# Mutating an antibody Fv against a GIN domain-containing protein

The target was a GIN domain-containing protein from Xanthomonadaceae.

Target sequence: LVGSGDLKAREVHGAAEVAKVQSGEIKLHGVAGNIKIGTIGSGDVDIRDVQGNVNVESVASGALNVRKVRGDLSVAHKGSGDIDVSEVSGSTRVPTDK

Starting Fv, numbered sequentially along each chain: VH: DVQLQESGPSLVKPSQTLSLTCSVTGDSITNAAWSWIRKFPGNRLEYMGFVYNDGSTDYNPSLKSRISITRDTSKNQYYLDLNSVTTEDTATYYCANGTFQYWGQGTLVTVSA VL: DIVLTQSPATLSVTPGNSVSLSCRASQSILQALHWYQQKSHESPRLLIKYASQSMSGIPSRFSGSGSGTDFTLSINSVETEDFGMYFCQQNYEEPLTFGGGTKLEIK

A model of the two together, with the target as the first chain:
Amino acid sequence: LVGSGDLKAREVHGAAEVAKVQSGEIKLHGVAGNIKIGTIGSGDVDIRDVQGNVNVESVASGALNVRKVRGDLSVAHKGSGDIDVSEVSGSTRVPTDK
Amino acid sequence: DVQLQESGPSLVKPSQTLSLTCSVTGDSITNAAWSWIRKFPGNRLEYMGFVYNDGSTDYNPSLKSRISITRDTSKNQYYLDLNSVTTEDTATYYCANGTFQYWGQGTLVTVSA
Amino acid sequence: DIVLTQSPATLSVTPGNSVSLSCRASQSILQALHWYQQKSHESPRLLIKYASQSMSGIPSRFSGSGSGTDFTLSINSVETEDFGMYFCQQNYEEPLTFGGGTKLEIK
């Protein structure tokens, strides 16, 4: 859980899991394993350089920015927020705008 | 099921451009990244490059001045162009997806006068 | 470039025996190492991803271990269909590189 504060992590040697990002900012750069995020509310998430997969259950009104994923990227649900994804080596599965 | 198949000439003369096509079935090429890999005589494998779902590319620096990977999303194909070939470019060329899980059958290209 | 050194270059084994294949990286690549099998006249087949994660459909006699710079592919009770080339590949940084391969052959 990340409320309105910021979290920066670099060179994470394992997996990263974040159940919920409300209005805070998350930066995950250099992750050796998978990333799993539950819900992004109105906050922003920036992910770069992931060796594994990135899975996000939901992006409400916040933003998800992802660059360089060696595995797959998926987002199950998207509200009004923005999803910007580049350099995914595997499959990219994100909802289209309503 | 994703399937890939290489096509193109089996013989190319030195100084010419080696051009290959990879035909992809079972998924749209805009949903993933795609790669070219080659295997030299003597069993040495070399990563050549990627084309990503947005059309951007990454190339092995050893080939950067000579390689181009492009795609045609309407045909669900992507392409390799390798300029100014020499006999040292003789290899079996494979197309593969970005995680190297799905591979084509490979096509032997011989560079010879 | 990250160099992967595979040893031995050739491994002769009687079916039913177990073997281990080595891959050593020139710098730490954490767990970003994958193993491939390539039989004669076939394309490479991904066996193990991220050092130890077996792909779906791969026989349980194949297993991978290691991290950092030293990695091992183990084959318990080798079967006749296992003979062929085995390559490791690092997915840690571009350019992606492969090891020189180990040939597994019948003794």
């Amino acid at each position: 859980l990340v409320g309105s504060g910021d979290l920066k992590a670099r060179e994470v040697h394992g997996a990263a899991e974040v159940a919920k990002v409300q209005s805070g900012e998350i930066k995950l750069h250099g992750v050796a394993g998978n990333i799993k995020i539950g819900t992004i509310g109105s906050g922003d998430v920036d992910i770069r350089d992931v060796q594994g997969n990135v899975n996000v259950e939901s992006v409400a009104s916040g933003a998800l920015n992802v660059r360089k994923v060696r595995g797959d990227l998926s987002v199950a649900h998207k509200g009004s927020g923005d999803i910007d994804v580049s350099e995914v080596s595997g499959s990219t599965r994100v909802p289209t705008d309503k | 099921d994703v399937q890939l198949q290489e096509s193109g000439p089996s013989l190319v003369k030195p100084s010419q451009t080696l051009s290959l096509t990879c035909s992809v079935t079972g998924d749209s090429i805009t949903n993933a990244a795609w790669s070219w890999i080659r295997k030299f005589p003597g069993n040495r494998l070399e990563y050549m490059g990627f084309v990503y779902n947005d059309g951007s590319t990454d190339y092995n620096p050893s080939l950067k001045s000579r390689i181009s990977i492009t795609r045609d999303t309407s045909k669900n194909q992507y392409y390799l162009d390798l300029n100014s070939v020499t006999t040292e470019d003789t290899a079996t060329y494979y197309c593969a997806n970005g995680t190297f899980q799905y591979w084509g059958q490979g096509t032997l290209v011989t560079v010879s006068a | 470039d990250i160099v992967l050194t595979q040893s031995p270059a050739t491994l002769s084994v009687t079916p039913g025996n177990s073997v281990s294949l080595s891959c050593r990286a020139s710098q730490s690549i954490l767990q970003a190492l994958h193993w491939y099998q390539q039989k004669s006249h076939e394309s490479p087949r991904l066996l193990i991803k991220y050092a130890s994660q077996s792909m779906s459909g791969i026989p349980s006699r194949f297993s991978g271990s290691g991290s950092g710079t030293d990695f091992t592919l183990s084959i318990n009770s080798v079967e006749t269909e296992d003979f062929g080339m085995y390559f490791c590949q690092q997915n840690y940084e571009e350019p992606l590189t492969f090891g020189g391969g180990t040939k597994l052959e019948i003794k």

All structures and outcomes here were computed predictions, and none was checked by experiment.

## 1. VH positions 31 and 50

Mutating VH asparagine 31 to phenylalanine and VH phenylalanine 50 to leucine was predicted to strengthen binding. In CDR-H1, Phe31 did what Asn31 had done, forming a backbone hydrogen bond with target Thr92 and resting against target Arg93. In CDR-H2, the smaller Leu50 gave up a faint contact with target Ser89, while VH Thr99 moved against that serine. Neither mutation could be credited alone, and both were carried forward as the new template.

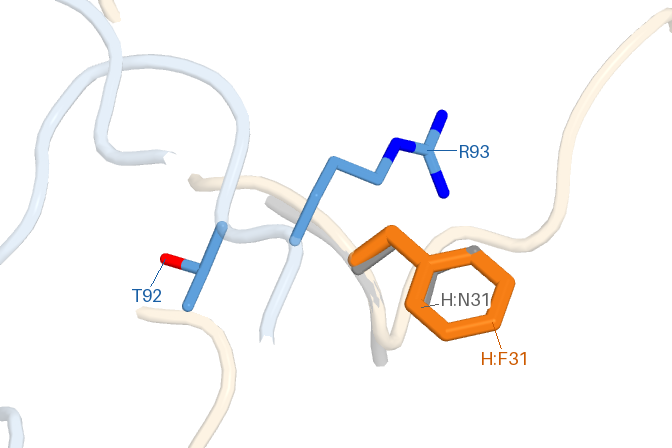
VH asparagine 31 to phenylalanine, with the old side chain in gray, the new one in orange, and target Thr92 and Arg93 in blue. These views use one predicted model apiece and draw its polar contacts as dashes; some don't hold up in repeat predictions, and the text doesn't count them.

## 2. VH position 32 and VL position 91

With VH alanine 32 to threonine and VL asparagine 91 to tryptophan, computed binding went down. Thr32 pressed against target Gly90 and Ser91, which alanine had only grazed. In CDR-L3, Trp91 retained the contacts with target Arg70 and reached target Ser89. However, VH Asp27 lost its salt bridge to target Arg93, VH Phe31 left that arginine, and VL Tyr92 lost its backbone hydrogen bond to target Arg70. The added bulk may have displaced these neighbors.

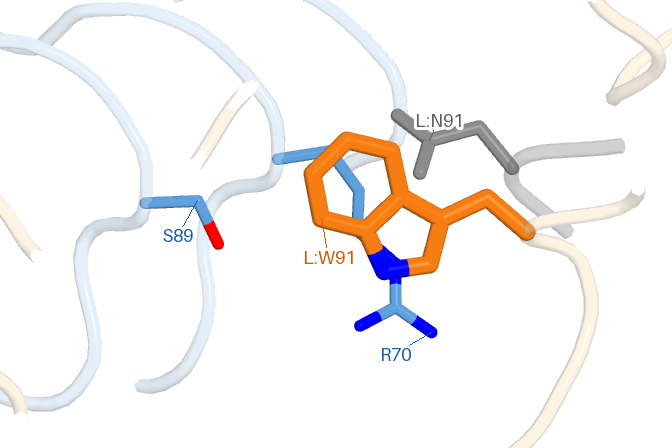
VL asparagine 91 to tryptophan, beside target Arg70 and Ser89.

## 3. VH position 33 and VL position 94

The variant carrying VH alanine 33 to glycine and VL glutamate 94 to phenylalanine scored below the template. Gly33 traded packing against target Ser89 for backbone hydrogen bonds with target Ser89 and Gly90, and VH Asn53 gained hydrogen bonds nearby. Phe94 lay against target Arg70 but, being uncharged, could not replace the salt bridges to target Lys68 and Arg70. Losing those charge pairs plausibly outweighed the gains.

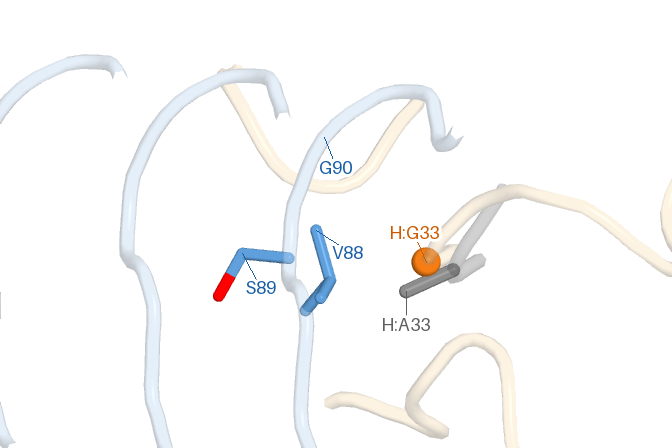
VH alanine 33 to glycine, with target Val88, Ser89 and Gly90.

## 4. VH positions 52 and 54

Changing VH tyrosine 52 to leucine and VH aspartate 54 to tyrosine was predicted to impair binding severely. In the template's CDR-H2, Tyr52 lay against target Glu87 and Val88, whereas Asp54 only brushed target Ser86. The variant could not be placed reliably on the target, so its contacts were unknown. Removing the ring at 52 or adding bulk at 54 could have been responsible.

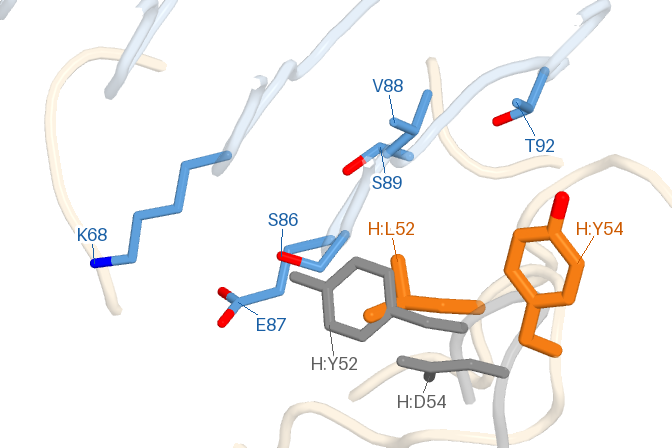
VH tyrosine 52 to leucine and aspartate 54 to tyrosine, near target Ser86, Glu87 and Val88.

## 5. VH position 99 and VL position 94

Computed binding held steady with VH threonine 99 to arginine and VL glutamate 94 to aspartate. In CDR-H3, Arg99 exchanged contact with target Ser89 for a salt bridge to target Asp72, a hydrogen bond to target Asn53 and packing against target Gly71 and Gly90. Asp94 preserved the salt bridges to target Lys68 and Arg70. The richer contacts brought no net benefit, and the template was kept.

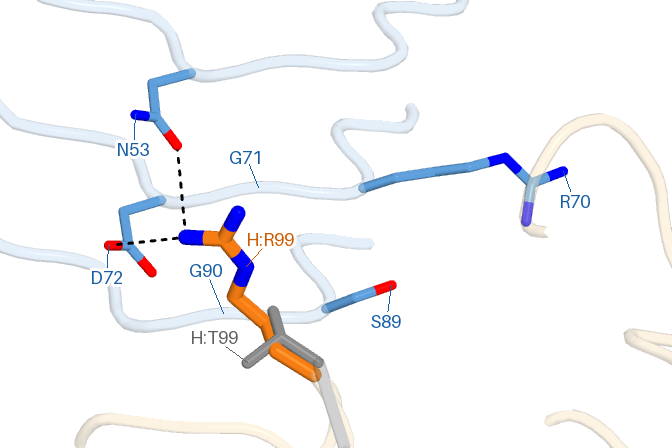
VH threonine 99 to arginine, among target Asn53, Gly71, Asp72, Ser89 and Gly90.

## 6. VH position 53 and VL position 94

Pairing VH asparagine 53 to histidine with VL glutamate 94 to aspartate was predicted to improve binding. VH Asn53 had hardly reached target Thr92, but the histidine ring settled against both Thr92 and Val85, a strand residue of the target. Asp94, although shorter than glutamate, still paired with target Lys68 and Arg70. The new packing was a likely explanation, though histidine was not tested alone. Both mutations entered the template.

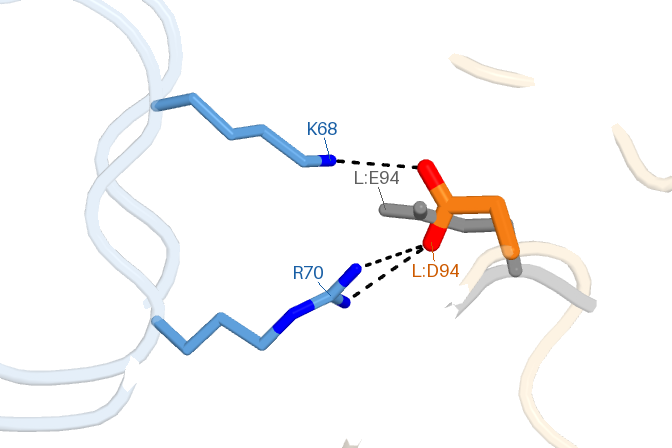
VL glutamate 94 to aspartate, with target Lys68 and Arg70.

## 7. VH positions 31 and 54

A variant with VH phenylalanine 31 to asparagine and VH aspartate 54 to threonine ranked level with the template and was not adopted. The restored Asn31 kept the backbone hydrogen bond to target Thr92 and touched target Arg93, which Phe31 no longer did in this template. Thr54 skimmed target Val85 instead of Ser86. Because either residue at 31 could supply the backbone bond, the phenylalanine ring appeared dispensable.

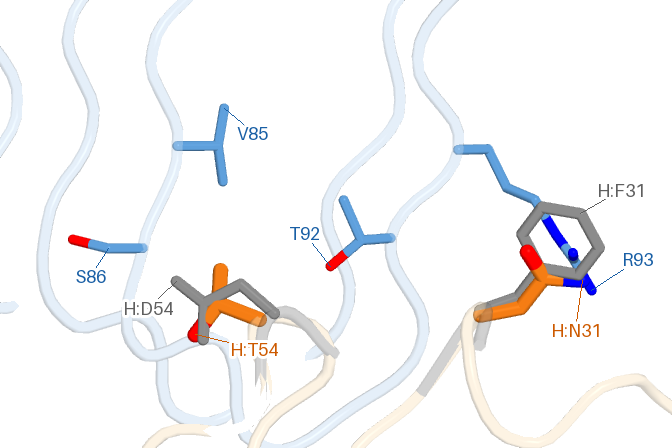
VH phenylalanine 31 to asparagine and aspartate 54 to threonine, with target Val85, Ser86, Thr92 and Arg93.

## 8. VL positions 50 and 91

Mutating VL tyrosine 50 to threonine and VL asparagine 91 to glutamine left computed binding about the same. In CDR-L2, Tyr50 had leaned on target Gln51 and hydrogen bonded to its backbone, whereas Thr50 made no lasting contact. Gln91 kept the backbone bond to target Arg70 and added hydrogen bonds to target Gln51. One change may have offset the other, or both may have mattered little. Neither was retained.

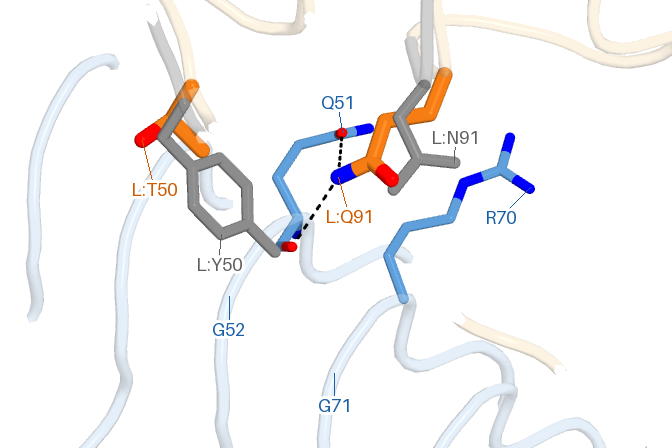
VL asparagine 91 to glutamine and tyrosine 50 to threonine, around target Gln51 and Arg70.

## 9. VH position 52 and VL position 91

The combination of VH tyrosine 52 to arginine and VL asparagine 91 to glutamine scored far below the template. Arg52 still touched target Glu87, without forming a salt bridge, but lost target Val88. VH Thr99 also came away from target Ser89. Gln91 made the same contacts as in variant 8, where it was tolerated, so the likelier cause was the replacement of a flat ring with a flexible, charged chain.

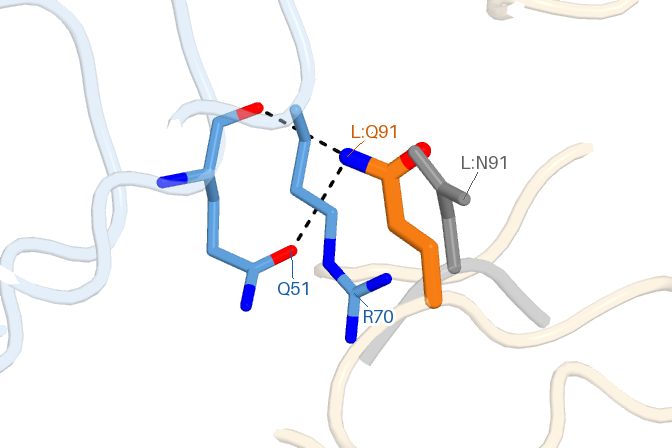
VL asparagine 91 to glutamine, beside target Gln51 and Arg70.

## 10. VH positions 52 and 99

Computed binding went down sharply with VH tyrosine 52 to arginine and VH threonine 99 to leucine. Leu99 spread beyond target Ser89 to Gly71 and Gly90, but Arg52 again failed to cover target Val88. VL Leu30 lost contact with target His13, and VL Tyr92 lost its backbone bond to target Gln51. Broader packing by CDR-H3 apparently could not make up for the missing tyrosine.

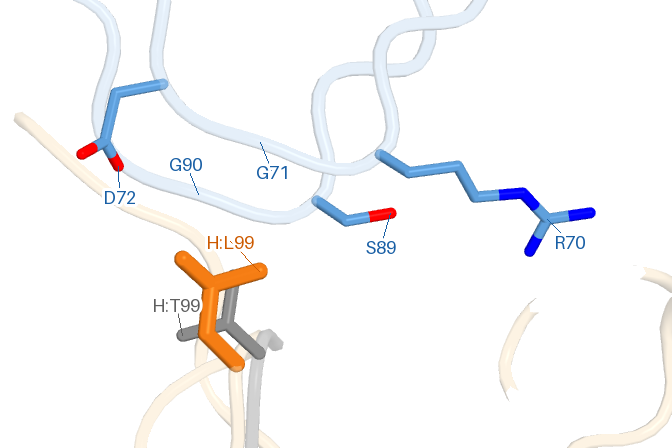
VH threonine 99 to leucine, with target Gly71, Ser89 and Gly90.

## 11. VH position 52 and VL position 30

Together, VH tyrosine 52 to lysine and VL leucine 30 to methionine were predicted to weaken binding greatly. Leu30, in CDR-L1, had rested against target His13. No dependable arrangement of the complex emerged, so the new contacts could not be read. Leucine to methionine was the more conservative exchange, which cast suspicion on lysine as a poor substitute for the ring over target Glu87 and Val88.

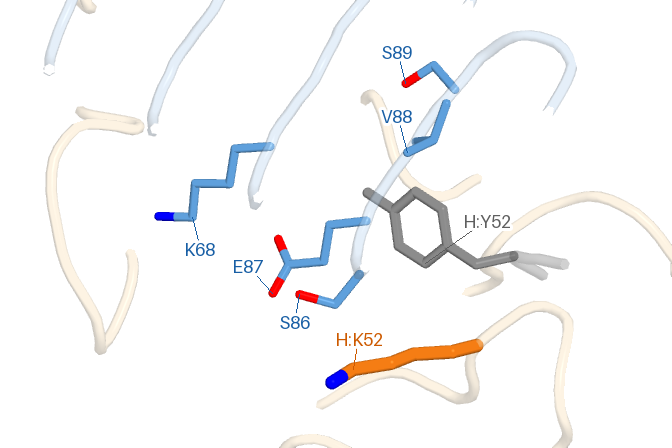
VH tyrosine 52 to lysine, near target Lys68, Glu87 and Val88.

## 12. VH positions 33 and 54

With VH alanine 33 to glycine and VH aspartate 54 to threonine, the variant scored on a par with the template, which stayed in place. Gly33 kept the backbone bond to target Gly90 and added one to target Ser89. VH Leu50 and Tyr52 took over the packing against that serine from VH Ala33 and Thr99, while Thr54 remained peripheral. This tolerance of glycine suggested that variant 3 had suffered mainly from losing the VL acid.

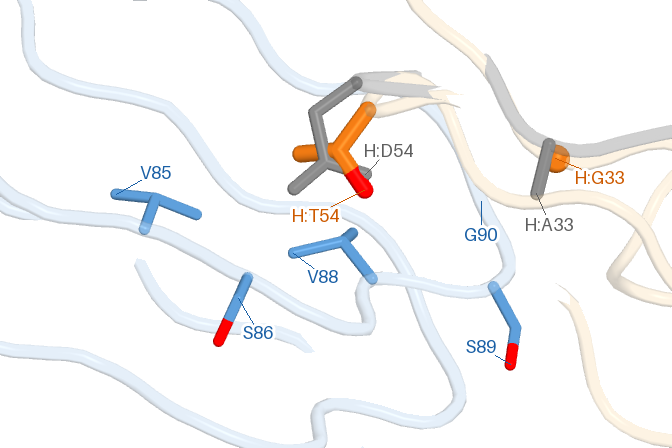
VH alanine 33 to glycine and aspartate 54 to threonine, with target Val85, Ser86, Ser89 and Gly90.

## 13. VH position 52 and VL position 50

The variant bearing VH tyrosine 52 to serine and VL tyrosine 50 to methionine ranked much lower than the template. The short Ser52 scarcely reached target Glu87 and left target Val88 altogether. Met50 stayed against target Gln51 but lacked the hydrogen bond, and VL Tyr92 also lost its bond to that glutamine. Since variant 8 had tolerated the loss of VL Tyr50, albeit alongside VL Gln91, the VH mutation seemed the more damaging.

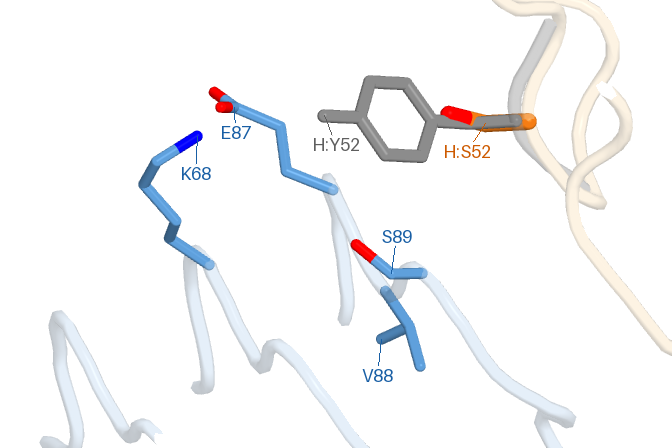
VH tyrosine 52 to serine, beside target Glu87 and Val88.

## 14. VH positions 52 and 99

Changing VH tyrosine 52 to phenylalanine and VH threonine 99 to proline was predicted to weaken binding. Phe52 preserved the packing against target Glu87 and Val88, and Pro99 touched target Gly90 as well as Ser89. These contacts did not explain the decline, which could have reflected the missing hydroxyl or proline's constraint on the loop. The loss was smaller than with the nonaromatic replacements at 52, consistent with a role for the ring.

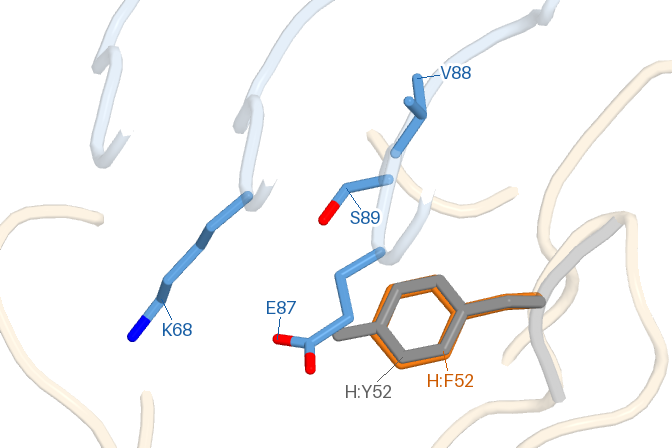
VH tyrosine 52 to phenylalanine, with target Glu87, Val88 and Ser89.

## 15. VH positions 52 and 53

After mutation of VH tyrosine 52 to lysine and VH histidine 53 to asparagine, computed binding went down steeply. The pair removed adjacent rings that had covered target Val85, Glu87, Val88 and Thr92, and the variant's position on the target became uncertain. Earlier templates had accommodated VH Asn53, so lysine probably accounted for most of the loss.

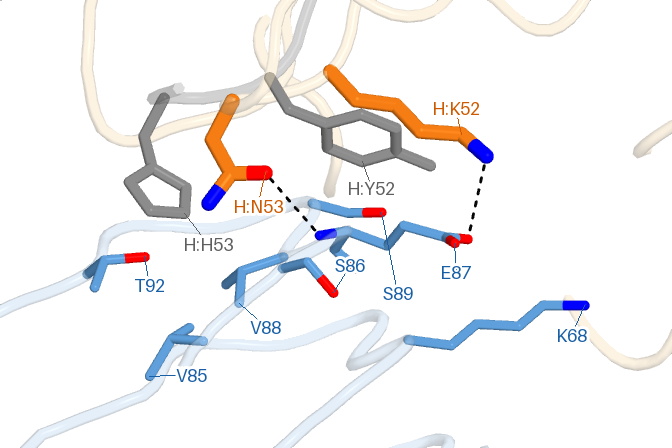
VH histidine 53 to asparagine and tyrosine 52 to lysine, near target Val85, Glu87, Val88 and Thr92.

## 16. VH position 52 and VL position 94

A variant combining VH tyrosine 52 to asparagine with VL aspartate 94 to glutamine scored far below the template. Its modelled placement was too uncertain to assign contacts. Chemically, asparagine offered little surface for target Glu87 and Val88, and neutral glutamine could not form salt bridges with target Lys68 and Arg70. Both losses may have contributed.

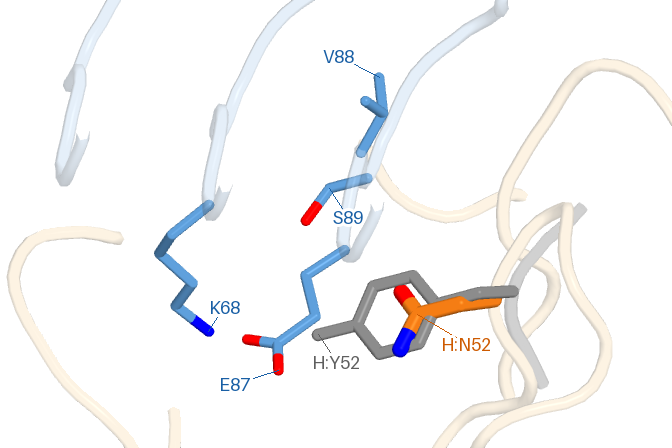
VH tyrosine 52 to asparagine, with the variant overlaid on the template's pose beside target Glu87 and Val88.

## 17. VH position 33 and VL position 50

Mutating VH alanine 33 to asparagine and VL tyrosine 50 to glutamine was predicted to impair binding heavily. No trustworthy binding geometry was obtained. Ala33 had sat against target Ser89 with its backbone bonded to target Gly90, so a larger side chain may have obstructed this close approach. Losing the contacts of VL Tyr50 with target Gln51 could also have mattered.

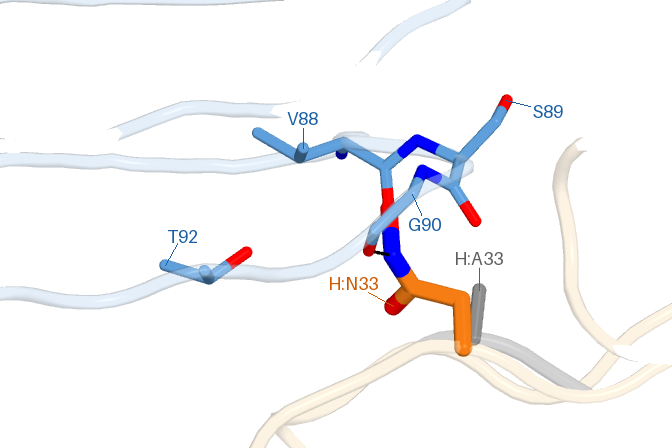
VH alanine 33 to asparagine, with target Val88, Ser89, Gly90 and Thr92.

## What the predictions favored

The best design was variant 6, which ranked far higher than the starting Fv. It carried VH asparagine 31 to phenylalanine, phenylalanine 50 to leucine and asparagine 53 to histidine, together with VL glutamate 94 to aspartate.

Final sequence: VH: DVQLQESGPSLVKPSQTLSLTCSVTGDSITFAAWSWIRKFPGNRLEYMGLVYHDGSTDYNPSLKSRISITRDTSKNQYYLDLNSVTTEDTATYYCANGTFQYWGQGTLVTVSA VL: DIVLTQSPATLSVTPGNSVSLSCRASQSILQALHWYQQKSHESPRLLIKYASQSMSGIPSRFSGSGSGTDFTLSINSVETEDFGMYFCQQNYEDPLTFGGGTKLEIK

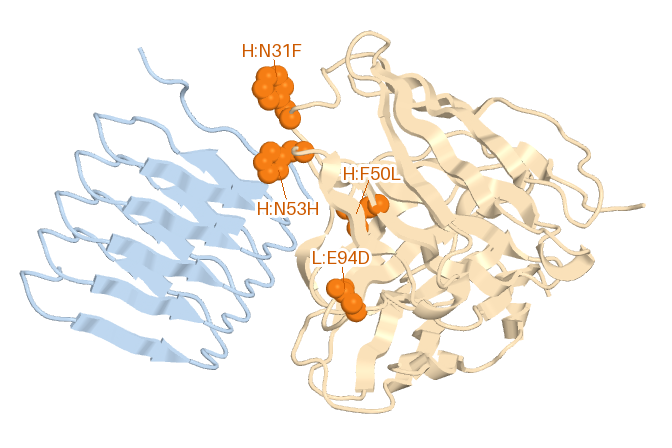
The whole final complex, with the target in pale blue, the binder in pale orange and side chains that differ from the start as orange spheres.

On this site, formed mostly by loops, the predictions most clearly favored tyrosine at VH 52, lying against target Glu87 and Val88. Every variant that replaced it ranked lower, although each also carried a second mutation. Beside it, they favored histidine at VH 53 against target Val85 and Thr92, and alanine or glycine at VH 33, where the backbone approached target Ser89 and Gly90. The best design also met the target's positive charges with acids: VH Asp27 faced Arg93, and VL Asp94 faced Lys68 and Arg70, as glutamate had before it. VH 31 and 54 appeared more permissive.

The predictions argued against nonaromatic residues at VH 52 and, less firmly, against removing the charge at VL 94, enlarging VH 33, or adding bulk at VH 32 and VL 91 together. Extra contacts from VH 99 brought no evident gain, so preserving the ring packing, close backbone approach and charge pairs took priority.